The surface that the binder covers is a patchwork of loops, strands and short stretches of helix, where nonpolar side chains lie among polar groups and exposed backbone. It belongs to an Activator of Hsp90 ATPase homologue 1/2-like C-terminal domain-containing protein, and the sequence here may be one domain of it. The binder is a 74-residue minibinder with three helices, the second of which makes most of the contact.

Target sequence: MQFSQTPHEPTVLIERTFDFPRDVVFDAWTNPDLLARWFAPRGCTLRFARIDVRPGGGFHSCIHNPQFGDCWTIGVYREVVRPERLAFTLRIADANGNPVSSESQGHDRDWPEETLVSITFTERSGRTLVRLEQNVSEALARRTGAHPSWLQMLDALGEELARGAKH

Starting design: MLEELRERFYEALKRIAREAGSKDLSRYFWLLFFGAVFLDHELEEKAPTESDEGLEEILEEHIEDARERVRERQ

This is the structural model for those sequences.
Amino acid sequence: MQFSQTPHEPTVLIERTFDFPRDVVFDAWTNPDLLARWFAPRGCTLRFARIDVRPGGGFHSCIHNPQFGDCWTIGVYREVVRPERLAFTLRIADANGNPVSSESQGHDRDWPEETLVSITFTERSGRTLVRLEQNVSEALARRTGAHPSWLQMLDALGEELARGAKH
Amino acid sequence: MLEELRERFYEALKRIAREAGSKDLSRYFWLLFFGAVFLDHELEEKAPTESDEGLEEILEEHIEDARERVRERQ
Repeated sequence: MQFSQTPHEPTVLIERTFDFPRDVVFDAWTNPDLLARWFAPRGCTLRFARIDVRPGGGFHSCIHNPQFGDCWTIGVYREVVRPERLAFTLRIADANGNPVSSESQGHDRDWPEETLVSITFTERSGRTLVRLEQNVSEALARRTGAHPSWLQMLDALGEELARGAKH
Repeated sequence: MLEELRERFYEALKRIAREAGSKDLSRYFWLLFFGAVFLDHELEEKAPTESDEGLEEILEEHIEDARERVRERQ
């Protein structure tokens, strides 16, 4: 058997700690009502045409920007293991839920048509370490804006968790 | 202040896309969207230490980067 010498390039890895228990943080990633409150970058809103948060379940979401209009995404949950693991695919789609090329919606031509986002949740001393991975070049994600977009959304998650703690 | 810079950036992006001949901004959605994310990120990082003139220069650089990226996609 010949082993391929595929070029290795670091992929996206983001770690963030939240001052909340793991089940609280995990539920904010898997409850569609909570997701809709934070899982969009600043200036955008999120809504779901469909979402089924279970292994093999799909989603079809719309990111709306008042300035630029709508962009649709679809994906499939690969793992939903409460409260410690979540994984789902992401593809760009049209309003009917059909995949379209990433470049056709203005994404970088090198951006993969499909990526896998994998998240682990580890509780330490009442706080949760979120480890987010996406199987795409980190350099590409940084230069295109996808990496800082993740950072904005994780900041929004922290804010949403803080608001929820008052209940 | 940062909100005003953000609004000016959005207007510039809309103008850039329309000058490129598209009434359908979705063709450039991710390019424009990520450009706005880039700007927000840099403005928030630099605002504690940067002069108003420096923030204006950051805005102008991001607008020109977006224009070049749209031009490359035509």

All structures and binding effects here, however plausible, are computed and have not been measured. Each mutant is made from the running best, initially the starting design, and compared with it. Mutations are always in the binder.

What does Phe29→Pro do in helix 2?

Result: A predicted loss, so Phe29 stays. The phenylalanine lies against the target's Asn65 and the stretch from Phe68 to Cys71, and shares a backbone hydrogen bond with Gln105. Proline touches only Gln105, and binder Arg27 loses its backbone bond to target Gly106. Proline has no amide hydrogen and tends to distort helices, so both packing and backbone geometry probably suffer.

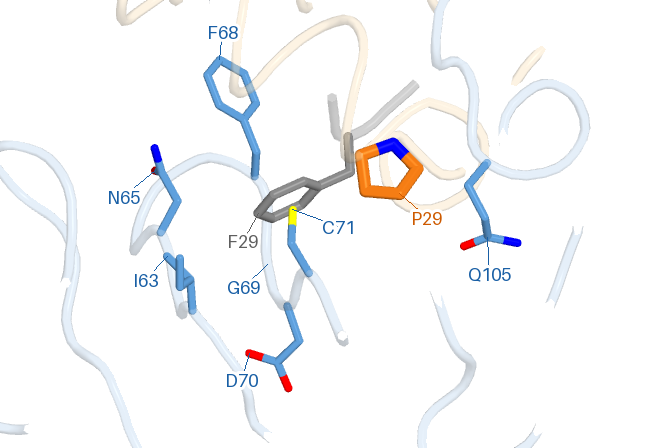
Phe29→Pro, with the old side chain gray, the new one orange and target residues, including Asn65, Phe68 and Gln105, blue. Here and below, any dashes link polar atoms that lie close in one sampled model; some don't hold up in repeat predictions, and the text doesn't count them.

Next door, how does Trp30→Ile fare?

Result: Computed binding is about the same, and Trp30 is retained. Isoleucine gives up the target's Ile63 and Ile92 but adds Gly106 and keeps Cys71, Gln105 and His107, along with the backbone bond to Gln105. A smaller nonpolar side chain appears to suffice.

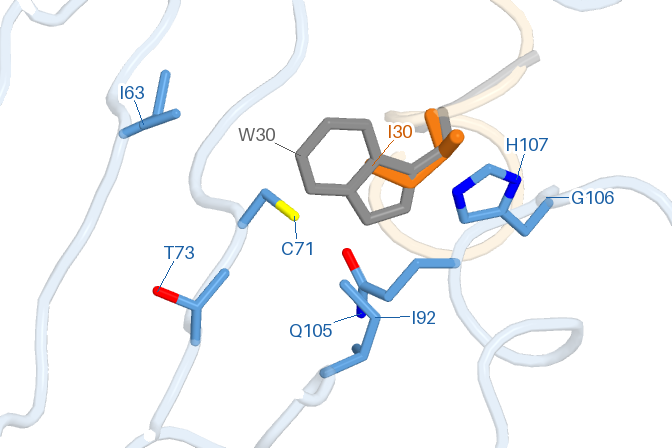
Trp30→Ile among target residues including Ile63, Cys71, Ile92 and His107.

What happens when Leu32→Phe adds a ring to helix 2?

Result: The mutant is predicted to bind more tightly and becomes the running best. Both side chains rest on target Phe68, but an aromatic ring may fit against it more fully. Elsewhere, binder Phe29 gains target Ile63, while binder Phe33 loses target Cys44.

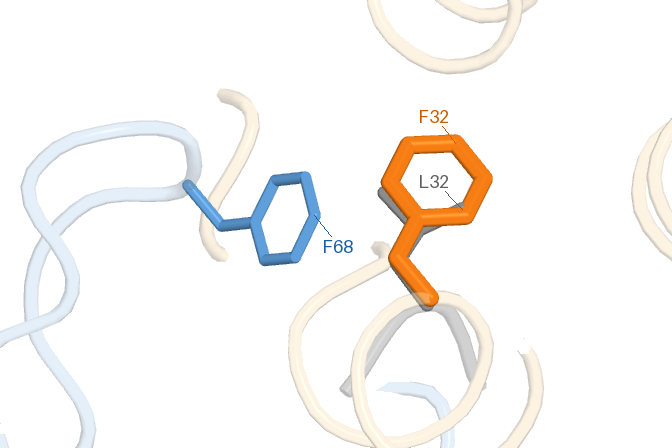
Leu32→Phe beside target Phe68.

Does moving a side-chain branch, with Leu31→Ile, make a difference?

Result: The mutation is predicted to be harmless but no improvement, and Leu31 stays. Isoleucine still touches target Gly106, though without leucine's backbone hydrogen bond to it. Binder Phe29 also loses target Asn65, and binder Phe38 loses target Arg143, suggesting that these contacts are dispensable.

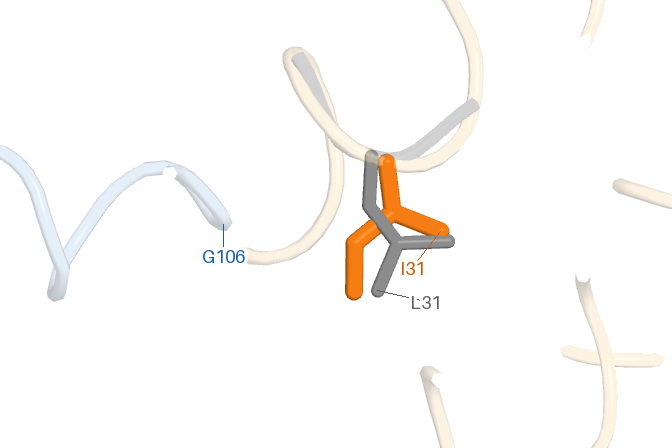
Leu31→Ile next to target Gly106.

How does the design respond to a positive charge from Tyr28→Arg?

Result: A large predicted loss, and the mutation is dropped. Tyrosine only grazes the target's Gln105 and Gly106. With arginine, the calculation cannot place the binder reliably on the target, so there are no new contacts from which to read a cause.

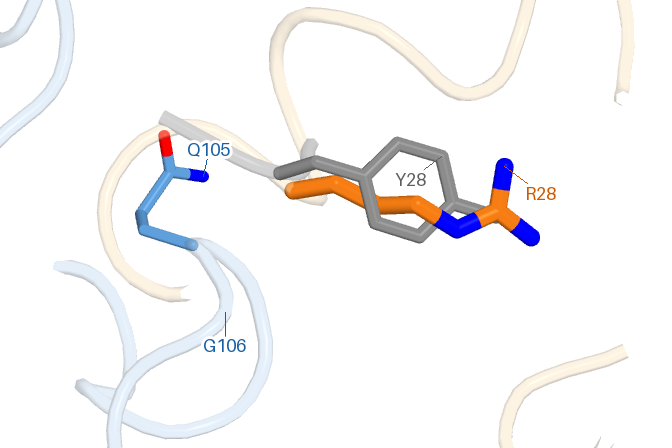
Tyr28→Arg with target Gln105 and Gly106.

In helix 1, what follows from Lys14→Gln?

Result: Computed binding hardly moves, and Lys14 remains. Lysine hydrogen-bonds to target Gln67; glutamine does too, and also bonds to its backbone. The positive charge seems unnecessary for this polar contact.

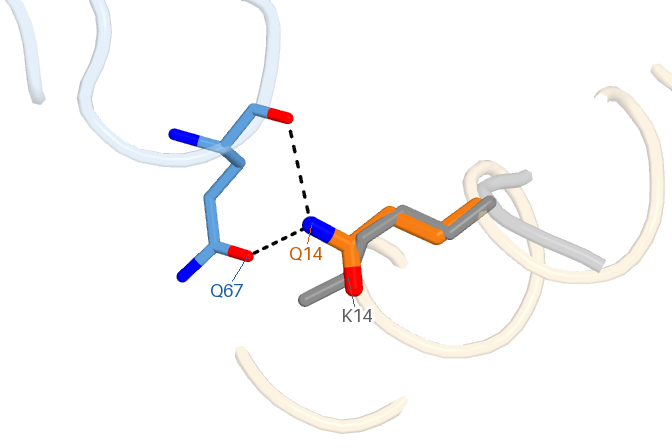
Lys14→Gln beside target Gln67.

What if Phe34→Glu puts an acid in helix 2?

Result: Computed binding goes down, so Phe34 is kept. The ring contacts the target's His107, Thr144, Gly145, Ala146 and Ser149, of which glutamate retains only Thr144 and Gly145. Reduced packing and the cost of partly burying a charge probably outweigh a new backbone hydrogen bond from binder Glu72 to target Arg109.

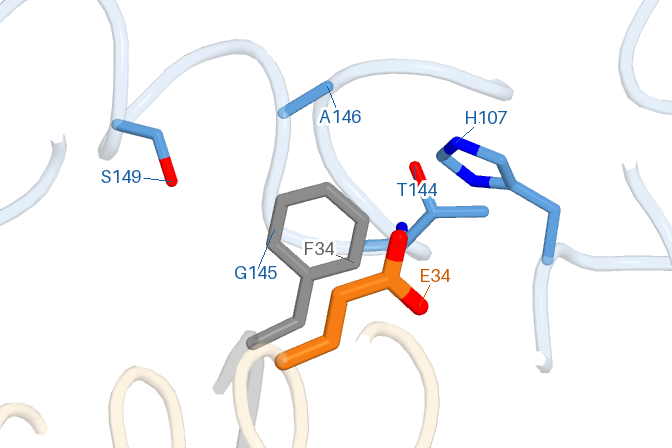
Phe34→Glu with target His107, Thr144, Gly145, Ala146 and Ser149.

One turn along the helix, what is the effect of Phe38→Ala?

Result: This mutant is predicted to bind more weakly and is set aside. Phenylalanine covers the target's Arg143, Thr144 and Gly145, whereas alanine makes no lasting contact. A methyl group is probably too short to reach this patch.

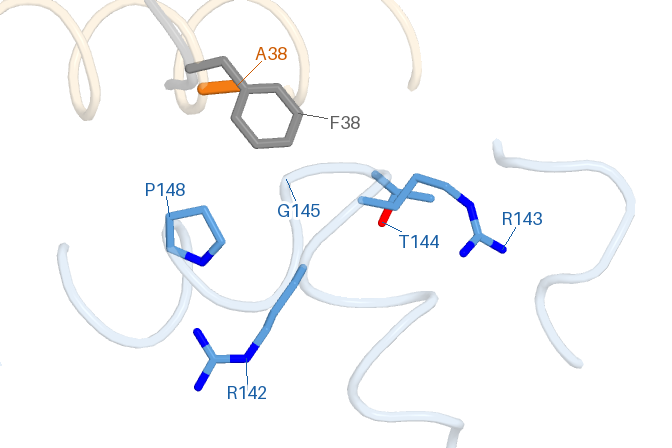
Phe38→Ala near target Arg142 to Gly145 and Pro148.

Back in helix 1, how does Tyr10→Asn compare?

Result: The calculation has no real preference, and Tyr10 stays. Tyrosine leans on the target's Gln67 and Phe68, asparagine on Gln67 alone. This ring's contact with Phe68 apparently adds little, perhaps because other binder residues also cover it.

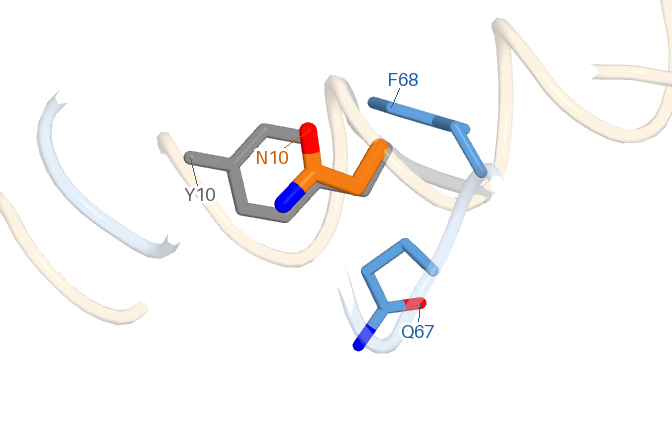
Tyr10→Asn beside target Gln67 and Phe68.

What does exchanging a ring for a branched chain, Phe38→Leu, bring?

Result: A predicted gain, and Leu38 joins Phe32 in the running best. Leucine lets go of target Arg143 but holds Thr144 and Gly145. The binder's Phe33, Val37 and His41 pick up the target's Cys44, Gln152 and Pro148, respectively. Leucine may be long enough to reach the patch that alanine misses, yet compact enough to let the helix settle.

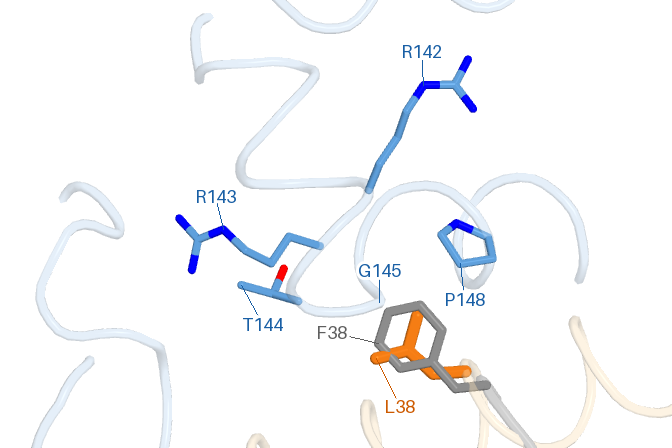
Phe38→Leu near target Arg142 to Gly145 and Pro148.

And what of its neighbor, with Val37→Ala?

Result: Computed binding goes up, and Ala37 is carried forward. Alanine keeps valine's contacts with the target's Pro148 and Ser149 but not Gln152. Farther off, target Phe68 gains packing from binder Lys14 and a backbone hydrogen bond with binder Ser26, and binder Phe29 trades target Asn65 for Cys44. The binder's Tyr10 and Phe33 lose target Gln67 and Pro41, respectively. These scattered changes suggest that the smaller residue lets the binder reseat itself.

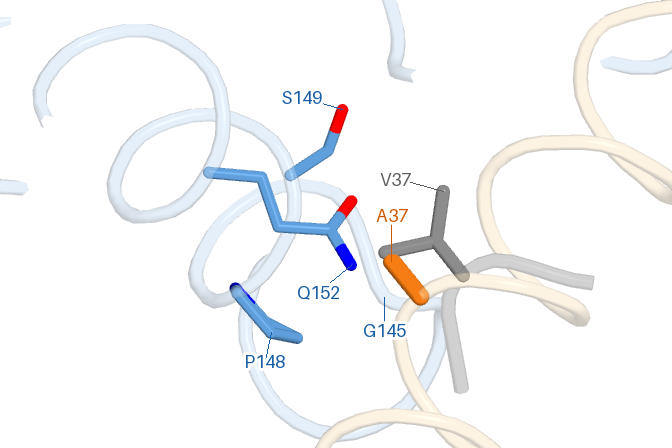
Val37→Ala with target Gly145, Pro148, Ser149 and Gln152.

How does a polar side chain, from Leu31→Asn, affect the design?

Result: It is disfavored by the calculation, so Leu31 remains. Asparagine preserves leucine's contacts with target Gly106 and adds a hydrogen bond to its backbone. However, binder Arg73 loses its packing on Gly106 and its bond to the backbone of target His107. The new bond may not repay those losses and the cost of taking an amide out of water.

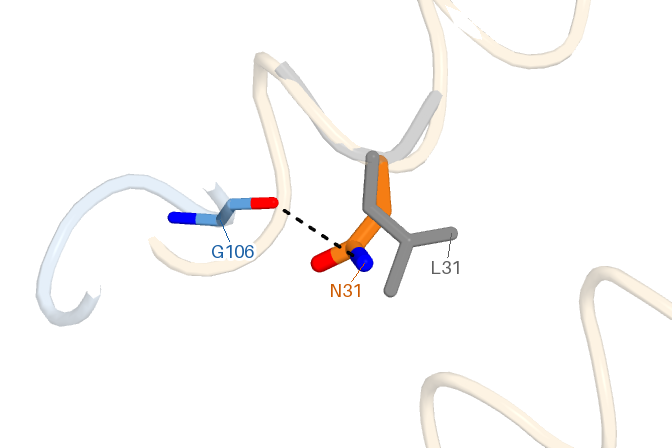
Leu31→Asn next to target Gly106.

What does the same amide do as Tyr28→Asn?

Result: The mutation is predicted to be harmless, and the running best is unchanged. Like tyrosine, asparagine only brushes the target's Gln105 and Gly106, so the ring seems optional and the earlier loss more particular to arginine. Binder Arg73 loses the same contacts as in the previous mutant, which suggests that they alone do not explain that outcome.

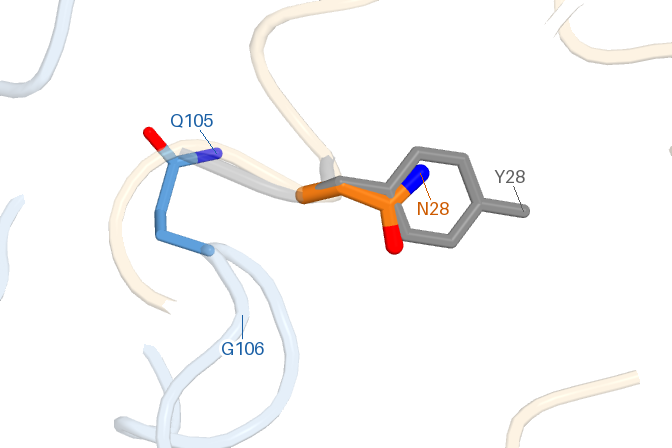
Tyr28→Asn with target Gln105 and Gly106.

Does removing a charge through Arg27→Asn matter?

Result: No appreciable change is predicted, and Arg27 stays. Either residue bonds to target Gly106 backbone to backbone, an interaction that does not use the side chain.

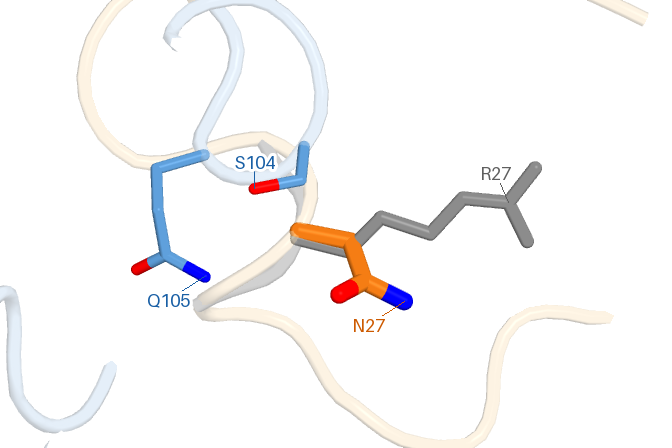
Arg27→Asn near target Ser104 and Gln105.

Farther along helix 2, what comes of Glu44→Trp?

Result: The mutant is predicted to bind far more weakly and is discarded. Glutamate forms a salt bridge with target Arg42, while tryptophan finds no stable partner. Other contacts shift too, and the backbone bond between binder Ser26 and target Phe68 disappears. Losing the charge pair is a likely cause, though the added bulk may contribute.

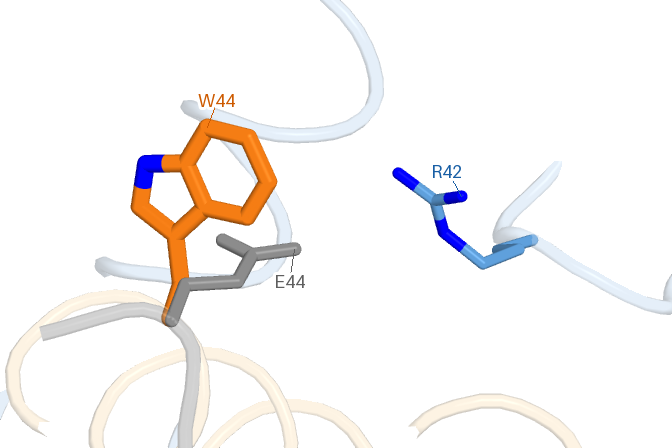
Glu44→Trp beside target Arg42.

What about swapping one base for another, Arg27→Lys?

Result: Computed binding holds level, so Arg27 is again retained. The backbone bond to target Gly106 persists with lysine, as with asparagine, supporting the idea that this position works through its main chain.

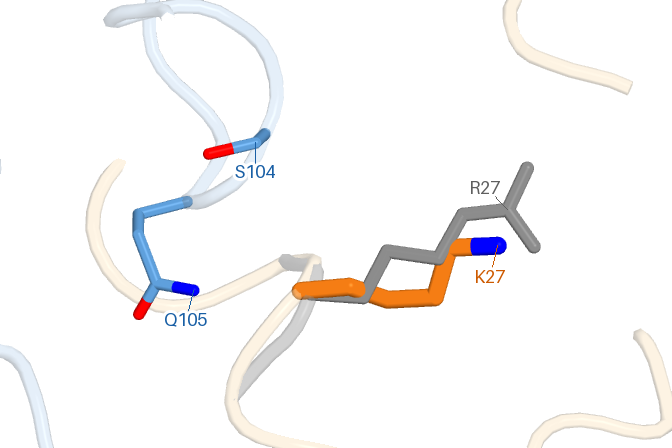
Arg27→Lys near target Ser104 and Gln105.

How does adding a methyl group with Gly35→Ala turn out?

Result: Neither a gain nor a loss is predicted, and Gly35 stays. Both residues make only glancing contact with target Thr144. Alanine generally suits a helix better than glycine, but no benefit shows here.

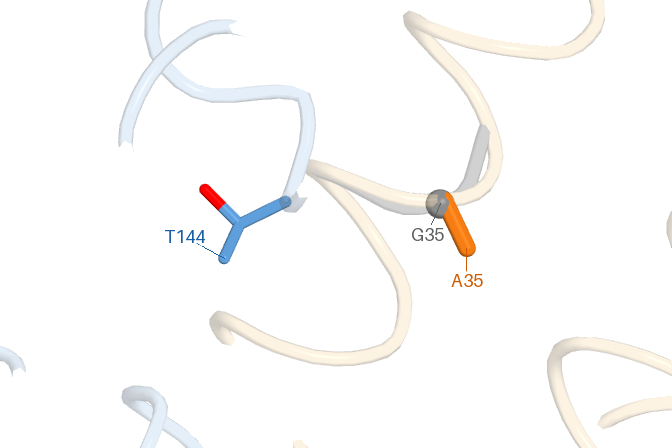
Gly35→Ala beside target Thr144.

What happens when Arg6→Glu reverses a charge in helix 1?

Result: The mutation is predicted to be very harmful, and Arg6 is kept. Although arginine sits near the like charge of target Arg42, it packs against that residue and hydrogen-bonds to its backbone. Glutamate forms no salt bridge there, or any other persistent contact, and binder Phe33 loses target Asn65 and Phe68 while gaining Pro41. Arginine's reach and ability to donate hydrogen bonds probably count for more than the repulsion.

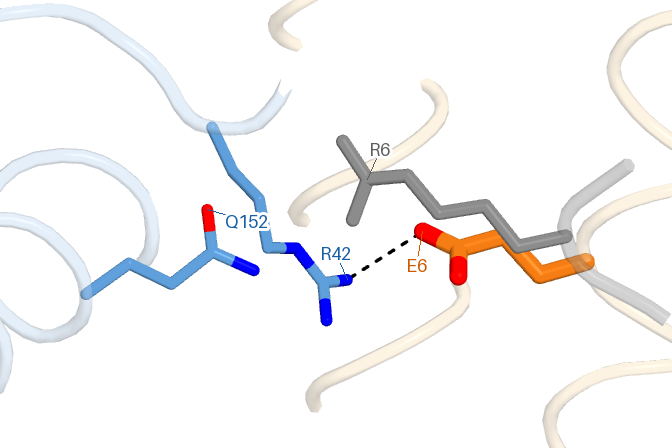
Arg6→Glu with target Arg42 and Gln152.

The best design overall is Leu32→Phe/Val37→Ala/Phe38→Leu. It is strongly favored over the start by the calculation, and its interface is modelled with confidence.

Final sequence: MLEELRERFYEALKRIAREAGSKDLSRYFWLFFFGAALLDHELEEKAPTESDEGLEEILEEHIEDARERVRERQ

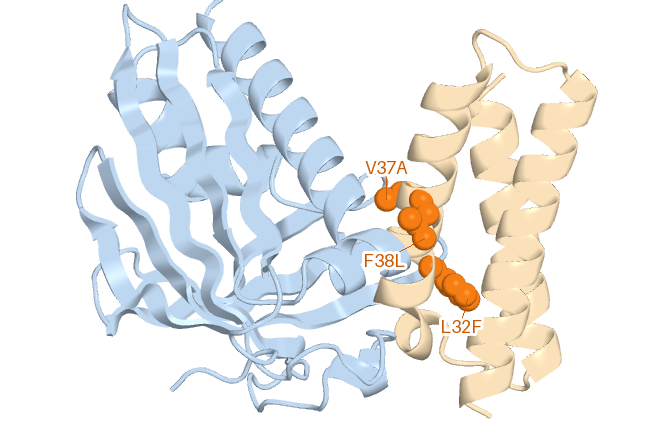
The final complex, with the target pale blue, the binder pale orange and the side chains from Leu32→Phe/Val37→Ala/Phe38→Leu as orange spheres.

Against this target, the predictions favor a nonpolar face on helix 2 with side chains sized to each site. In the binder, that means phenylalanine at 29 against the target's Gly69 to Cys71, at 32 against target Phe68, and at 34 between target His107 and the region around Gly145. Position 37 does better with alanine than valine, and 38 with leucine than either phenylalanine or alanine. Beside this face, the predictions favor engaging target Arg42 through a salt bridge from binder Glu44 and a hydrogen bond to its backbone from binder Arg6.

Binder positions 30 and 31 accept isoleucine, and 10, 14, 27 and 35 tolerate the replacements tried, as does 28 with asparagine. The choices predicted to weaken binding, and so to avoid, are proline at 29, asparagine at 31, glutamate at 34, alanine at 38 and, most of all, glutamate at 6, arginine at 28 and tryptophan at 44.